The target was a START-like domain-containing protein, or possibly one domain of it. Its binding site combined a helical surface with neighbouring strands and loops rich in acidic and aromatic residues.

Target sequence: MSDKKKFNLEYEIKSSPRILYSFISEANGLNQWFADKVVYRDQTFTFTWDDEEQKAKLLAAKENKFVRFRWLDDEPQYYFEMEIVQDELTNDVALNITDFATEDTIAERKLIWDNQIDYLFGVIGA

Starting 92-residue minibinder: MSIEEINRRVEEWLRENGDDPEEAIEAARRIGGGDPRVYNLALLRAAALKVRHNKEAQAAHRRALQLFRMGKISAVELGERVLSEARRAAAQ

Structure prediction before any mutation:
């Protein structure tokens, strides 16, 4: 059992919170950038890449604000979260990622997020 | 080596050596210097740079990244999958 550490990432995007939220919270949105196939049922997302599946429970969500997931094959204290923050002065929108990884894999996980978010922003047109 | 230094080295190498997929994999091996963690980081970055603006390679890259995260494929296999798709797409 590896001890995972929390890390955070922040990405700026030109999009409304409502549009961004639909892409991070709904199966139809997530399957456009996060996974090849996404099925949501009974508070559980099933993500598919090729023939491999991974399931995540939806732990919490607030419309236009955030979604928090837990991989079912991970220890219950770990999660990943996508949070939408809008700057009150500039109306700039940021997507904040919270995730967990072991010390020796954090750098790899951050690069994976960088690429996934690039795909998201490409889909949105930002 | 830090992630920033890995990124810089990969970008410099690709700028100097063009867009050849085999050169990108070889650059990742040289930067890695036998350390699999450094090699993984270099390969992930090189693959990302090669797939920019190539939709078929981007889809392959997205899949390979998640399979790698899950431990289903190695970083070498990730690089081979992504660069093979980029070469196939370029040949069309």
């Amino acid at each position: 059992m590896s001890d995972k550490k929390k890390f955070n990432l922040e990405y700026e995007i030109k999009s409304s919170p409502r549009i961004l939220y639909s892409f991070i919270s709904e199966a139809n949105g997530l399957n456009q950038w996060f996974a090849d196939k996404v099925v949501y049922r009974d508070q559980t997302f099933t993500f598919t890449w090729d023939d491999e599946e991974q399931k995540a429970k939806l732990l919490a969500a607030k419309e236009n604000k955030f979604v928090r997931f837990r991989w079912l094959d991970d220890e219950p204290q770990y999660y990943f979260e996508m949070e939408i923050v809008q700057d009150e002065l500039t109306n700039d929108v940021a997507l904040n990622i919270t995730d967990f990884a072991t010390e020796d894999t954090i750098a790899e996980r951050k690069l994976i997020w960088d690429n996934q978010i690039d795909y998201l922003f490409g889909v949105i047109g930002a | 080596m830090s992630i920033e230094e890995i990124n810089r080295r990969v970008e410099e190498w690709l700028r100097e050596n063009g867009d050849d997929p085999e050169e990108a994999i070889e650059a990742a091996r040289r930067i890695g210097g036998g350390d699999p963690r450094v090699y993984n980081l270099a390969l992930l970055r090189a693959a990302a740079l090669k797939v920019r603006h190539n939709k078929e390679a981007q889809a392959a890259h997205r899949r390979a990244l998640q399979l790698f995260r899950m431990g289903k494929i190695s970083a070498v296999e990730l690089g081979e999958r992504v660069l093979s798709e980029a070469r196939r797409a370029a040949a069309q």

Binder helix 3 lay against target Ala107, Glu108 and Leu111, while helix 4 reached from target Tyr119 to Trp49. All structures and changes in binding were computed, and none was confirmed by measurement. Each round modified the parent sequence, meaning the best design so far. Residues below belong to the binder unless assigned to the target.

## Round 1

Leu41 to Met, Val51 to Phe and Gln66 to Ile gave a much weaker predicted binder than the parent sequence. Met41 kept target Leu111 but lost Ala107 and Glu108. Ile66 still met target Trp49, and position 51 made no lasting contact. No single substitution could be blamed.

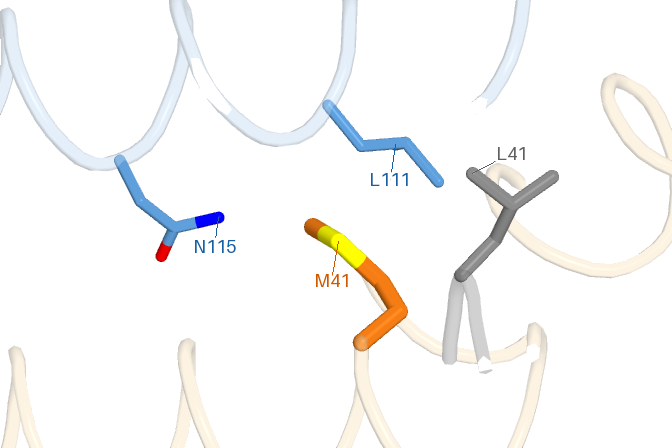
Leu41 to Met near target Leu111 and Asn115, with the old binder overlaid on the new pose (old side chain gray, new orange, target residues blue). Only one of the repeated predictions is pictured each time, with dashes for its possible hydrogen bonds; some don't hold up in repeat predictions, and the text doesn't count them.

## Round 2

Leu41 to Met alone was predicted to be neutral and was not retained. Methionine, similarly hydrophobic, preserved the contacts with target Ala107, Glu108 and Leu111. The previous loss therefore probably involved Phe51 or Ile66.

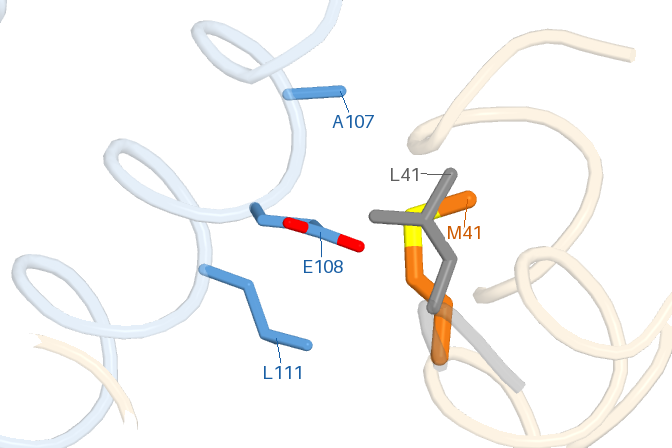
Leu41 to Met beside target Ala107, Glu108 and Leu111.

## Round 3

Together, Arg37 to Tyr, Gln66 to Ala, Phe68 to Asp and Lys72 to Glu were predicted to be highly detrimental. The variant could not be placed reliably on the target. Phe68 and Lys72 had faced target Glu108 and Glu52, respectively, so the new acids may have been repelled.

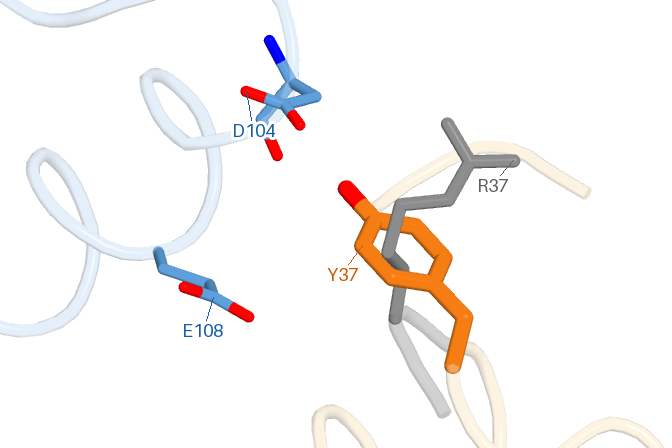
Arg37 to Tyr near target Asp104 and Glu108, with the variant overlaid on the earlier pose.

## Round 4

Leu41 to Glu, Gln58 to Arg, His61 to Met and Leu65 to Tyr made a worse predicted binder. Arg58 gained a salt bridge to target Asp118 and Tyr65 reached target Leu111, but Glu41 and Met61 only grazed target Leu111 and Asn115, respectively. Lost packing plausibly outweighed the gains.

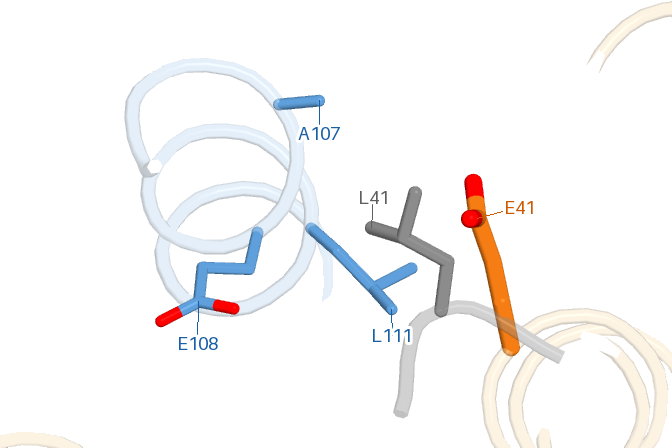
Leu41 to Glu beside target Ala107, Glu108 and Leu111.

## Round 5

Compared with the parent sequence, a variant carrying Leu41 to Trp, His61 to Gln, Gln66 to Met and Lys72 to Arg was expected to bind more weakly. Positions 41, 66 and 72 kept their partners. However, Gln61 lost target Asn115, and Arg69 approached the like charge of target Arg109, either of which may have contributed.

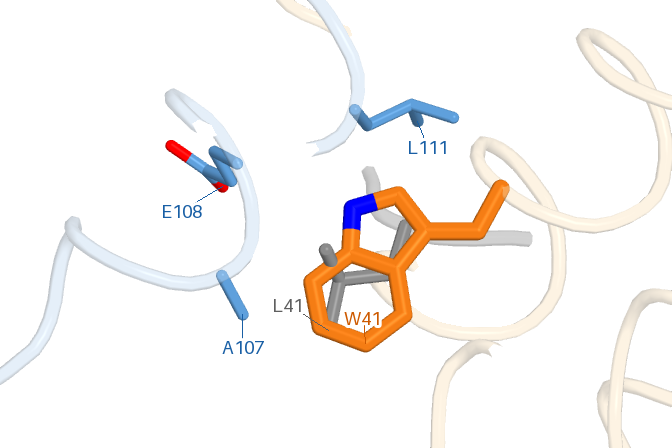
Leu41 to Trp beside target Ala107, Glu108 and Leu111.

## Round 6

Arg62 to Lys, Arg63 to Lys and Gln66 to Leu amounted to a large predicted loss. Neither lysine kept the salt bridge to target Asp36, although Lys63 paired with target Asp50 and Asp51. Lys62 also lost target Trp33 and Gln116. Leu66 reached target Gln54, whose hydrogen bond with Arg69 disappeared. Conserving charge had not conserved the interface.

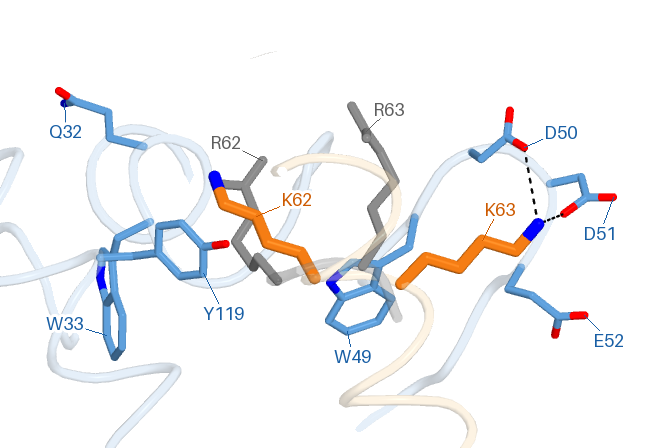
Arg62 to Lys and Arg63 to Lys among target Gln32, Trp33, Trp49, Asp50, Asp51, Glu52 and Tyr119.

## Round 7

Arg63 to Ser, Leu65 to Ile and Arg69 to Lys were computed to harm binding severely, and no dependable complex emerged. Serine was probably a poor replacement for an arginine paired with target Asp36 and Asp50. The other changes may have disturbed Leu65's fit against target Ile112 and Arg69's hydrogen bond to target Gln54.

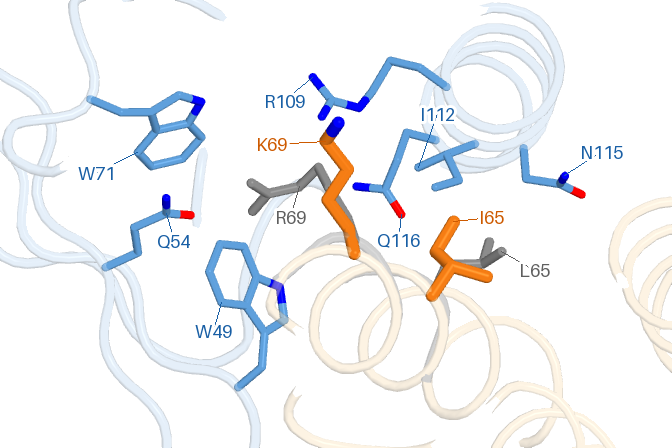
Arg69 to Lys and Leu65 to Ile, overlaid on the earlier pose, near target Gln54, Trp71, Arg109, Ile112 and Asn115.

## Round 8

Leu41 to Ser, Lys72 to Glu and Arg81 to Lys produced a far worse predicted binder, again with an uncertain placement. Serine presumably offered little surface to target Leu111, while Glu72 reversed the charge facing target Glu52. The effect of replacing Arg81, a partner of target Asp50, could not be separated.

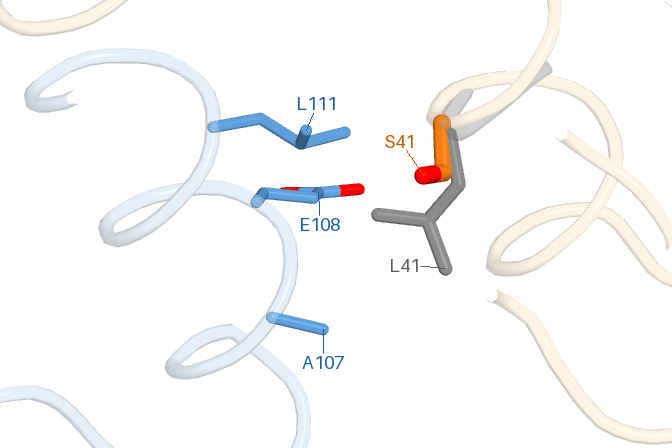
Leu41 to Ser, overlaid on the earlier pose, beside target Ala107, Glu108 and Leu111.

## Round 9

Lys55 to Arg gave the stronger predicted binder, which replaced the starting design as the parent sequence. Neither side chain contacted the target consistently. Leu65 gained a contact with target Leu111, but the contacts offered no direct explanation.

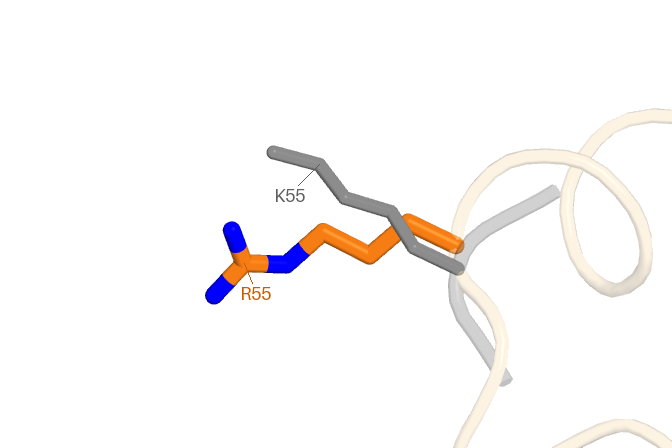
Lys55 to Arg, with no target residue close enough to draw.

## Round 10

Arg37 to Val, Arg52 to Lys and Arg69 to Ser counted as a major setback for predicted binding. In the parent model, Arg37 had bonded to the backbone of target Asp104 and paired with target Glu108, and valine did neither. Ser69 lost target Gln54 and Trp71. With position 52 outside the interface, these losses were the likelier cause.

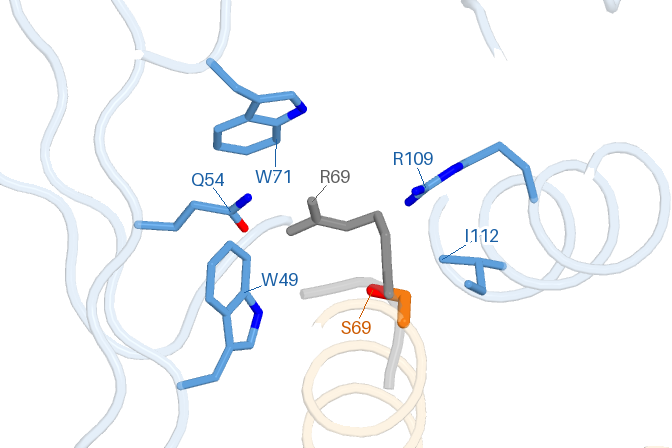
Arg69 to Ser near target Trp49, Gln54, Trp71, Arg109 and Ile112.

## Round 11

Applied to this binder, Ile3 to Phe, Arg52 to Asn and Gln66 to His were predicted to be strongly detrimental. Position 3 shifted from target Leu111 to Ala107. His66 added target Gln54, but Arg62 lost target Trp33 and Gln116, suggesting that the ring might have disturbed nearby packing.

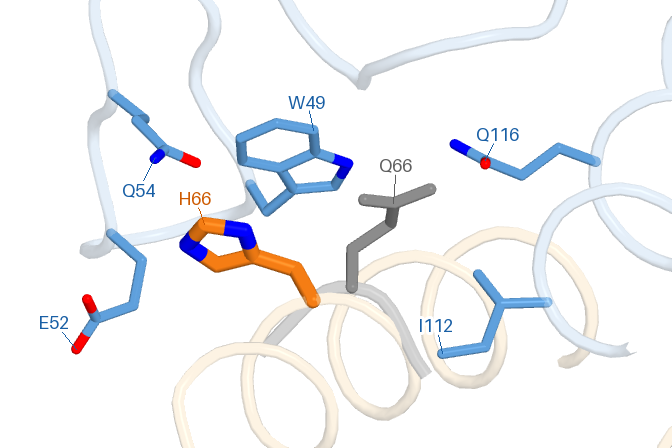
Gln66 to His near target Trp49, Glu52, Gln54, Ile112 and Gln116.

## Round 12

Arg63 to Thr, Leu67 to Tyr, Arg69 to Met and Met70 to Ser yielded a much poorer predicted binder with no trustworthy bound structure. The original residues had covered target Trp49, Glu52 and Gln54 and paired with target Asp36 and Asp50. Removing both positive charge and methionine packing probably undermined this patch.

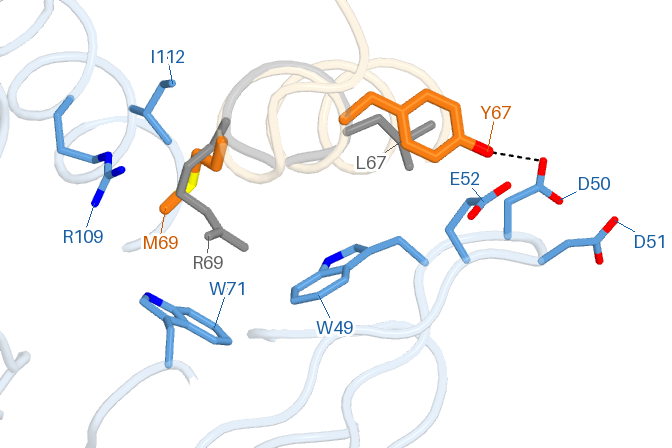
Arg69 to Met and Leu67 to Tyr near target Trp49, Glu52, Trp71, Arg109 and Ile112.

## Round 13

The variant with Ala24 to Val, Ile31 to Val and Arg37 to Glu was modelled as weaker than the parent sequence. Neither valine engaged the target. Glu37 lost the bonds to target Asp104 and Glu108, as expected of an acid placed among acids.

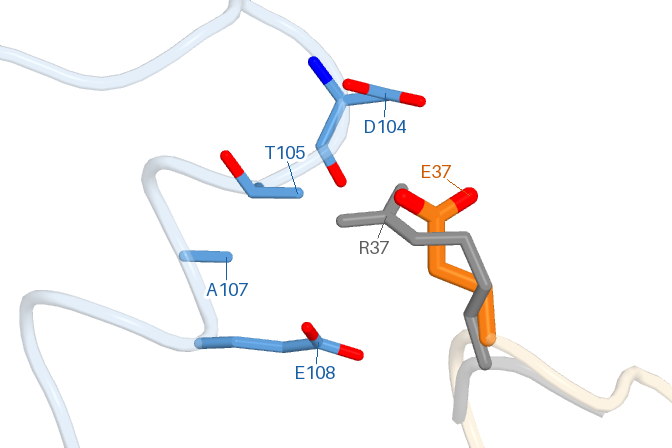
Arg37 to Glu near target Asp104, Thr105, Ala107 and Glu108.

## Round 14

Gln58 to Phe, Phe68 to Tyr and Lys72 to Met formed a winning combination in the predictions and were carried forward. Phe58 lay against target Asp118 as well as Tyr119. Tyr68 kept its ring against target Glu108 and added a hydrogen bond to it. These gains apparently offset the lost salt bridges from positions 72 and 37 to target Glu52 and Glu108.

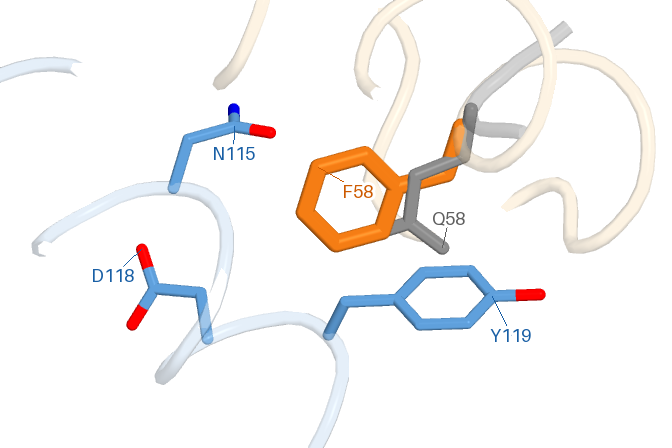
Gln58 to Phe beside target Asn115, Asp118 and Tyr119.

## Round 15

Arg55 to Pro, Phe58 to Arg, Arg63 to Ser and Met70 to Thr were expected to impair binding greatly. Arg58 bonded to the backbone of target Asp118, but Ser63 lost target Asp50 and held Asp36 by only a hydrogen bond. Thr70 lost target Trp49 and Glu52. Shorter side chains probably covered this patch poorly, and proline may have altered helix 4.

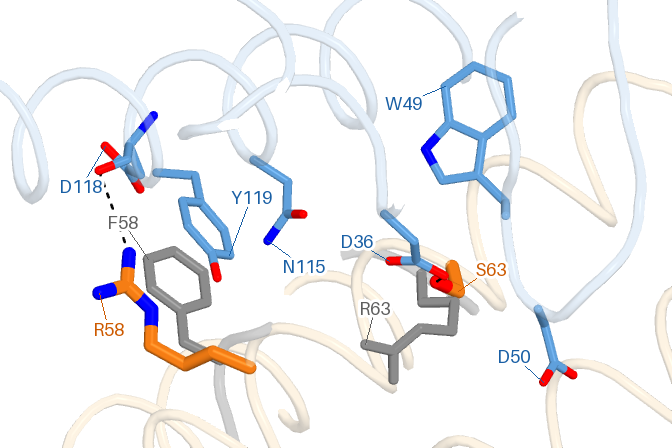
Arg63 to Ser and Phe58 to Arg near target Asp36, Trp49, Asp50, Asn115, Asp118 and Tyr119.

## Round 16

Gln66 to Asn, Met72 to Lys and Ser84 to Ala made a better predicted binder, which became the parent sequence. The shorter amide of Asn66 stayed against target Trp49 and gained a hydrogen bond to target Gln116. Lys72 restored the salt bridge to target Glu52. Either could have helped, whereas Ala84 lay outside the interface.

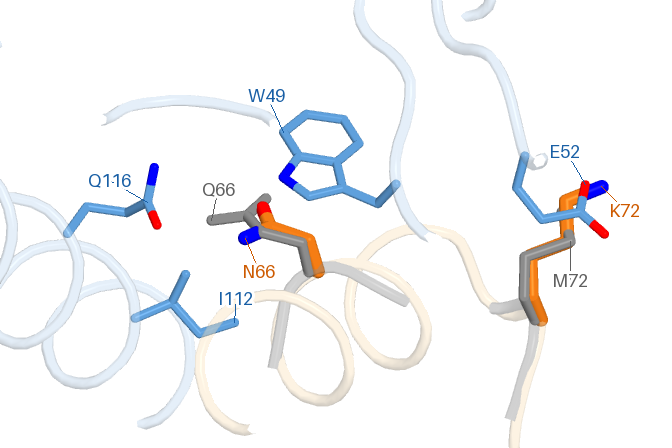
Gln66 to Asn and Met72 to Lys near target Trp49, Glu52, Ile112 and Gln116.

## Round 17

Ile6 to Met, Glu22 to Pro and Phe58 to Gln left predicted binding far weaker than in the parent sequence. Gln58 kept target Tyr119 and exchanged packing against target Asn115 and Asp118 for a hydrogen bond to the latter. Positions 6 and 22 made no lasting contact, yet Ile3 lost target Lys110 and Leu111 and Arg37 lost its bond to target Asp104, suggesting an indirect effect.

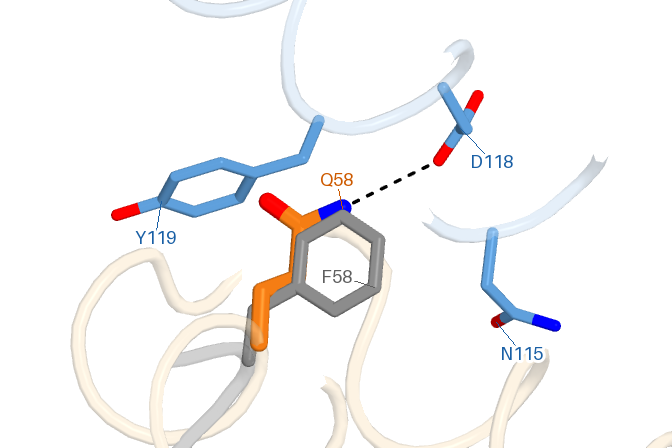
Phe58 to Gln beside target Asn115, Asp118 and Tyr119.

## Round 18

Ala27 to Glu alone was a heavy predicted loss. This helix 2 position had no stable target contact before or after, so the contacts did not explain the result.

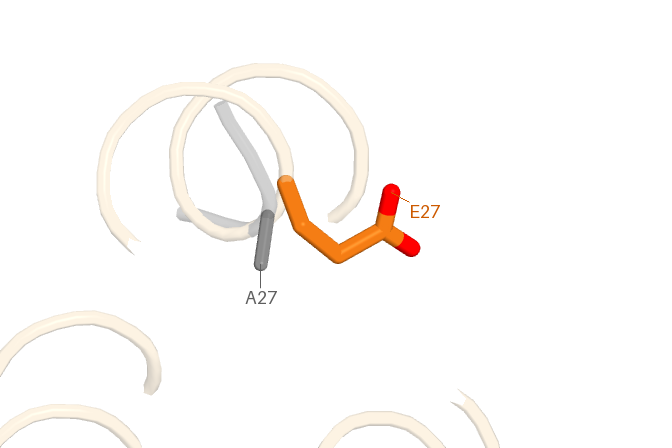
Ala27 to Glu, with no target residue close enough to draw.

## Round 19

Together, Gly18 to Leu, Glu22 to Pro, Ala27 to Glu and Phe58 to Gln were predicted to be beneficial and were retained. Of these positions, only 58 touched the target, keeping just Tyr119. Arg37 regained its salt bridge to target Glu108 and Val38 met target Ala107, while Ile3 and Leu41 lost contacts. Leu18 was the only untried substitution, but it was not tested alone. The others had all appeared in weaker variants, suggesting that their effects depended on context.

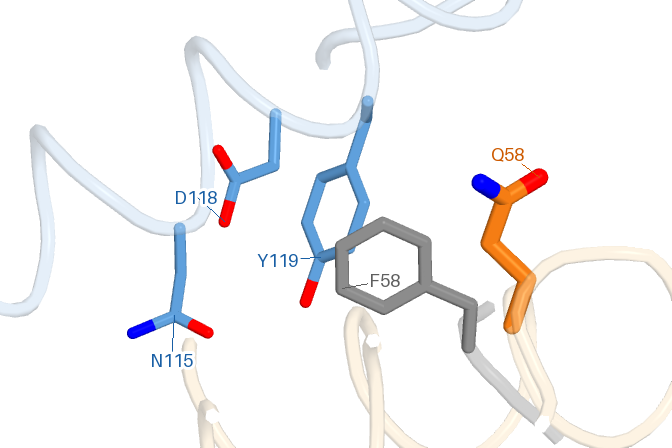
Phe58 to Gln beside target Asn115, Asp118 and Tyr119.

## The resulting design

The round 19 variant was the best overall, with a confidently modelled interface and far better predicted binding than the start. It carried Gly18 to Leu, Glu22 to Pro, Ala27 to Glu, Lys55 to Arg, Gln66 to Asn, Phe68 to Tyr and Ser84 to Ala.

Final sequence: MSIEEINRRVEEWLRENLDDPPEAIEEARRIGGGDPRVYNLALLRAAALKVRHNREAQAAHRRALNLYRMGKISAVELGERVLAEARRAAAQ

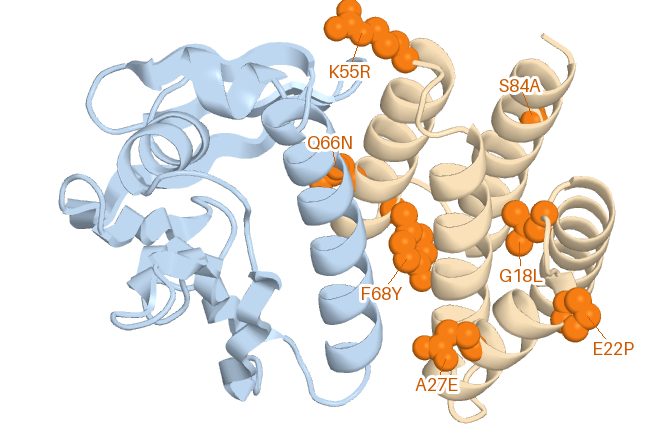
The final complex, with the target pale blue, the binder pale orange and side chains that differ from the start as orange spheres.

The predictions favored positive side chains facing the target's acids: Arg37 at target Asp104 and Glu108, Arg62 and Arg63 at target Asp36, Arg63 and Arg81 at target Asp50, and, less strictly, Lys72 at target Glu52. They also favored hydrophobic packing, with Leu or Met at position 41 against target Leu111, Leu65 against target Ile112 and Met70 against target Trp49. His61, Asn66, Tyr68 and Arg69 completed the interface with hydrogen bonds to target Asn115, Gln116, Glu108 and Gln54, respectively.

The predictions disfavored variants with acids at positions 37, 41, 68 or 72, replacements for Arg62, Arg63 or Arg69, small polar residues at 41 or 70, or anything but an amide among the residues tried at 66. Because most substitutions came in groups, these preferences remained inferences from combinations.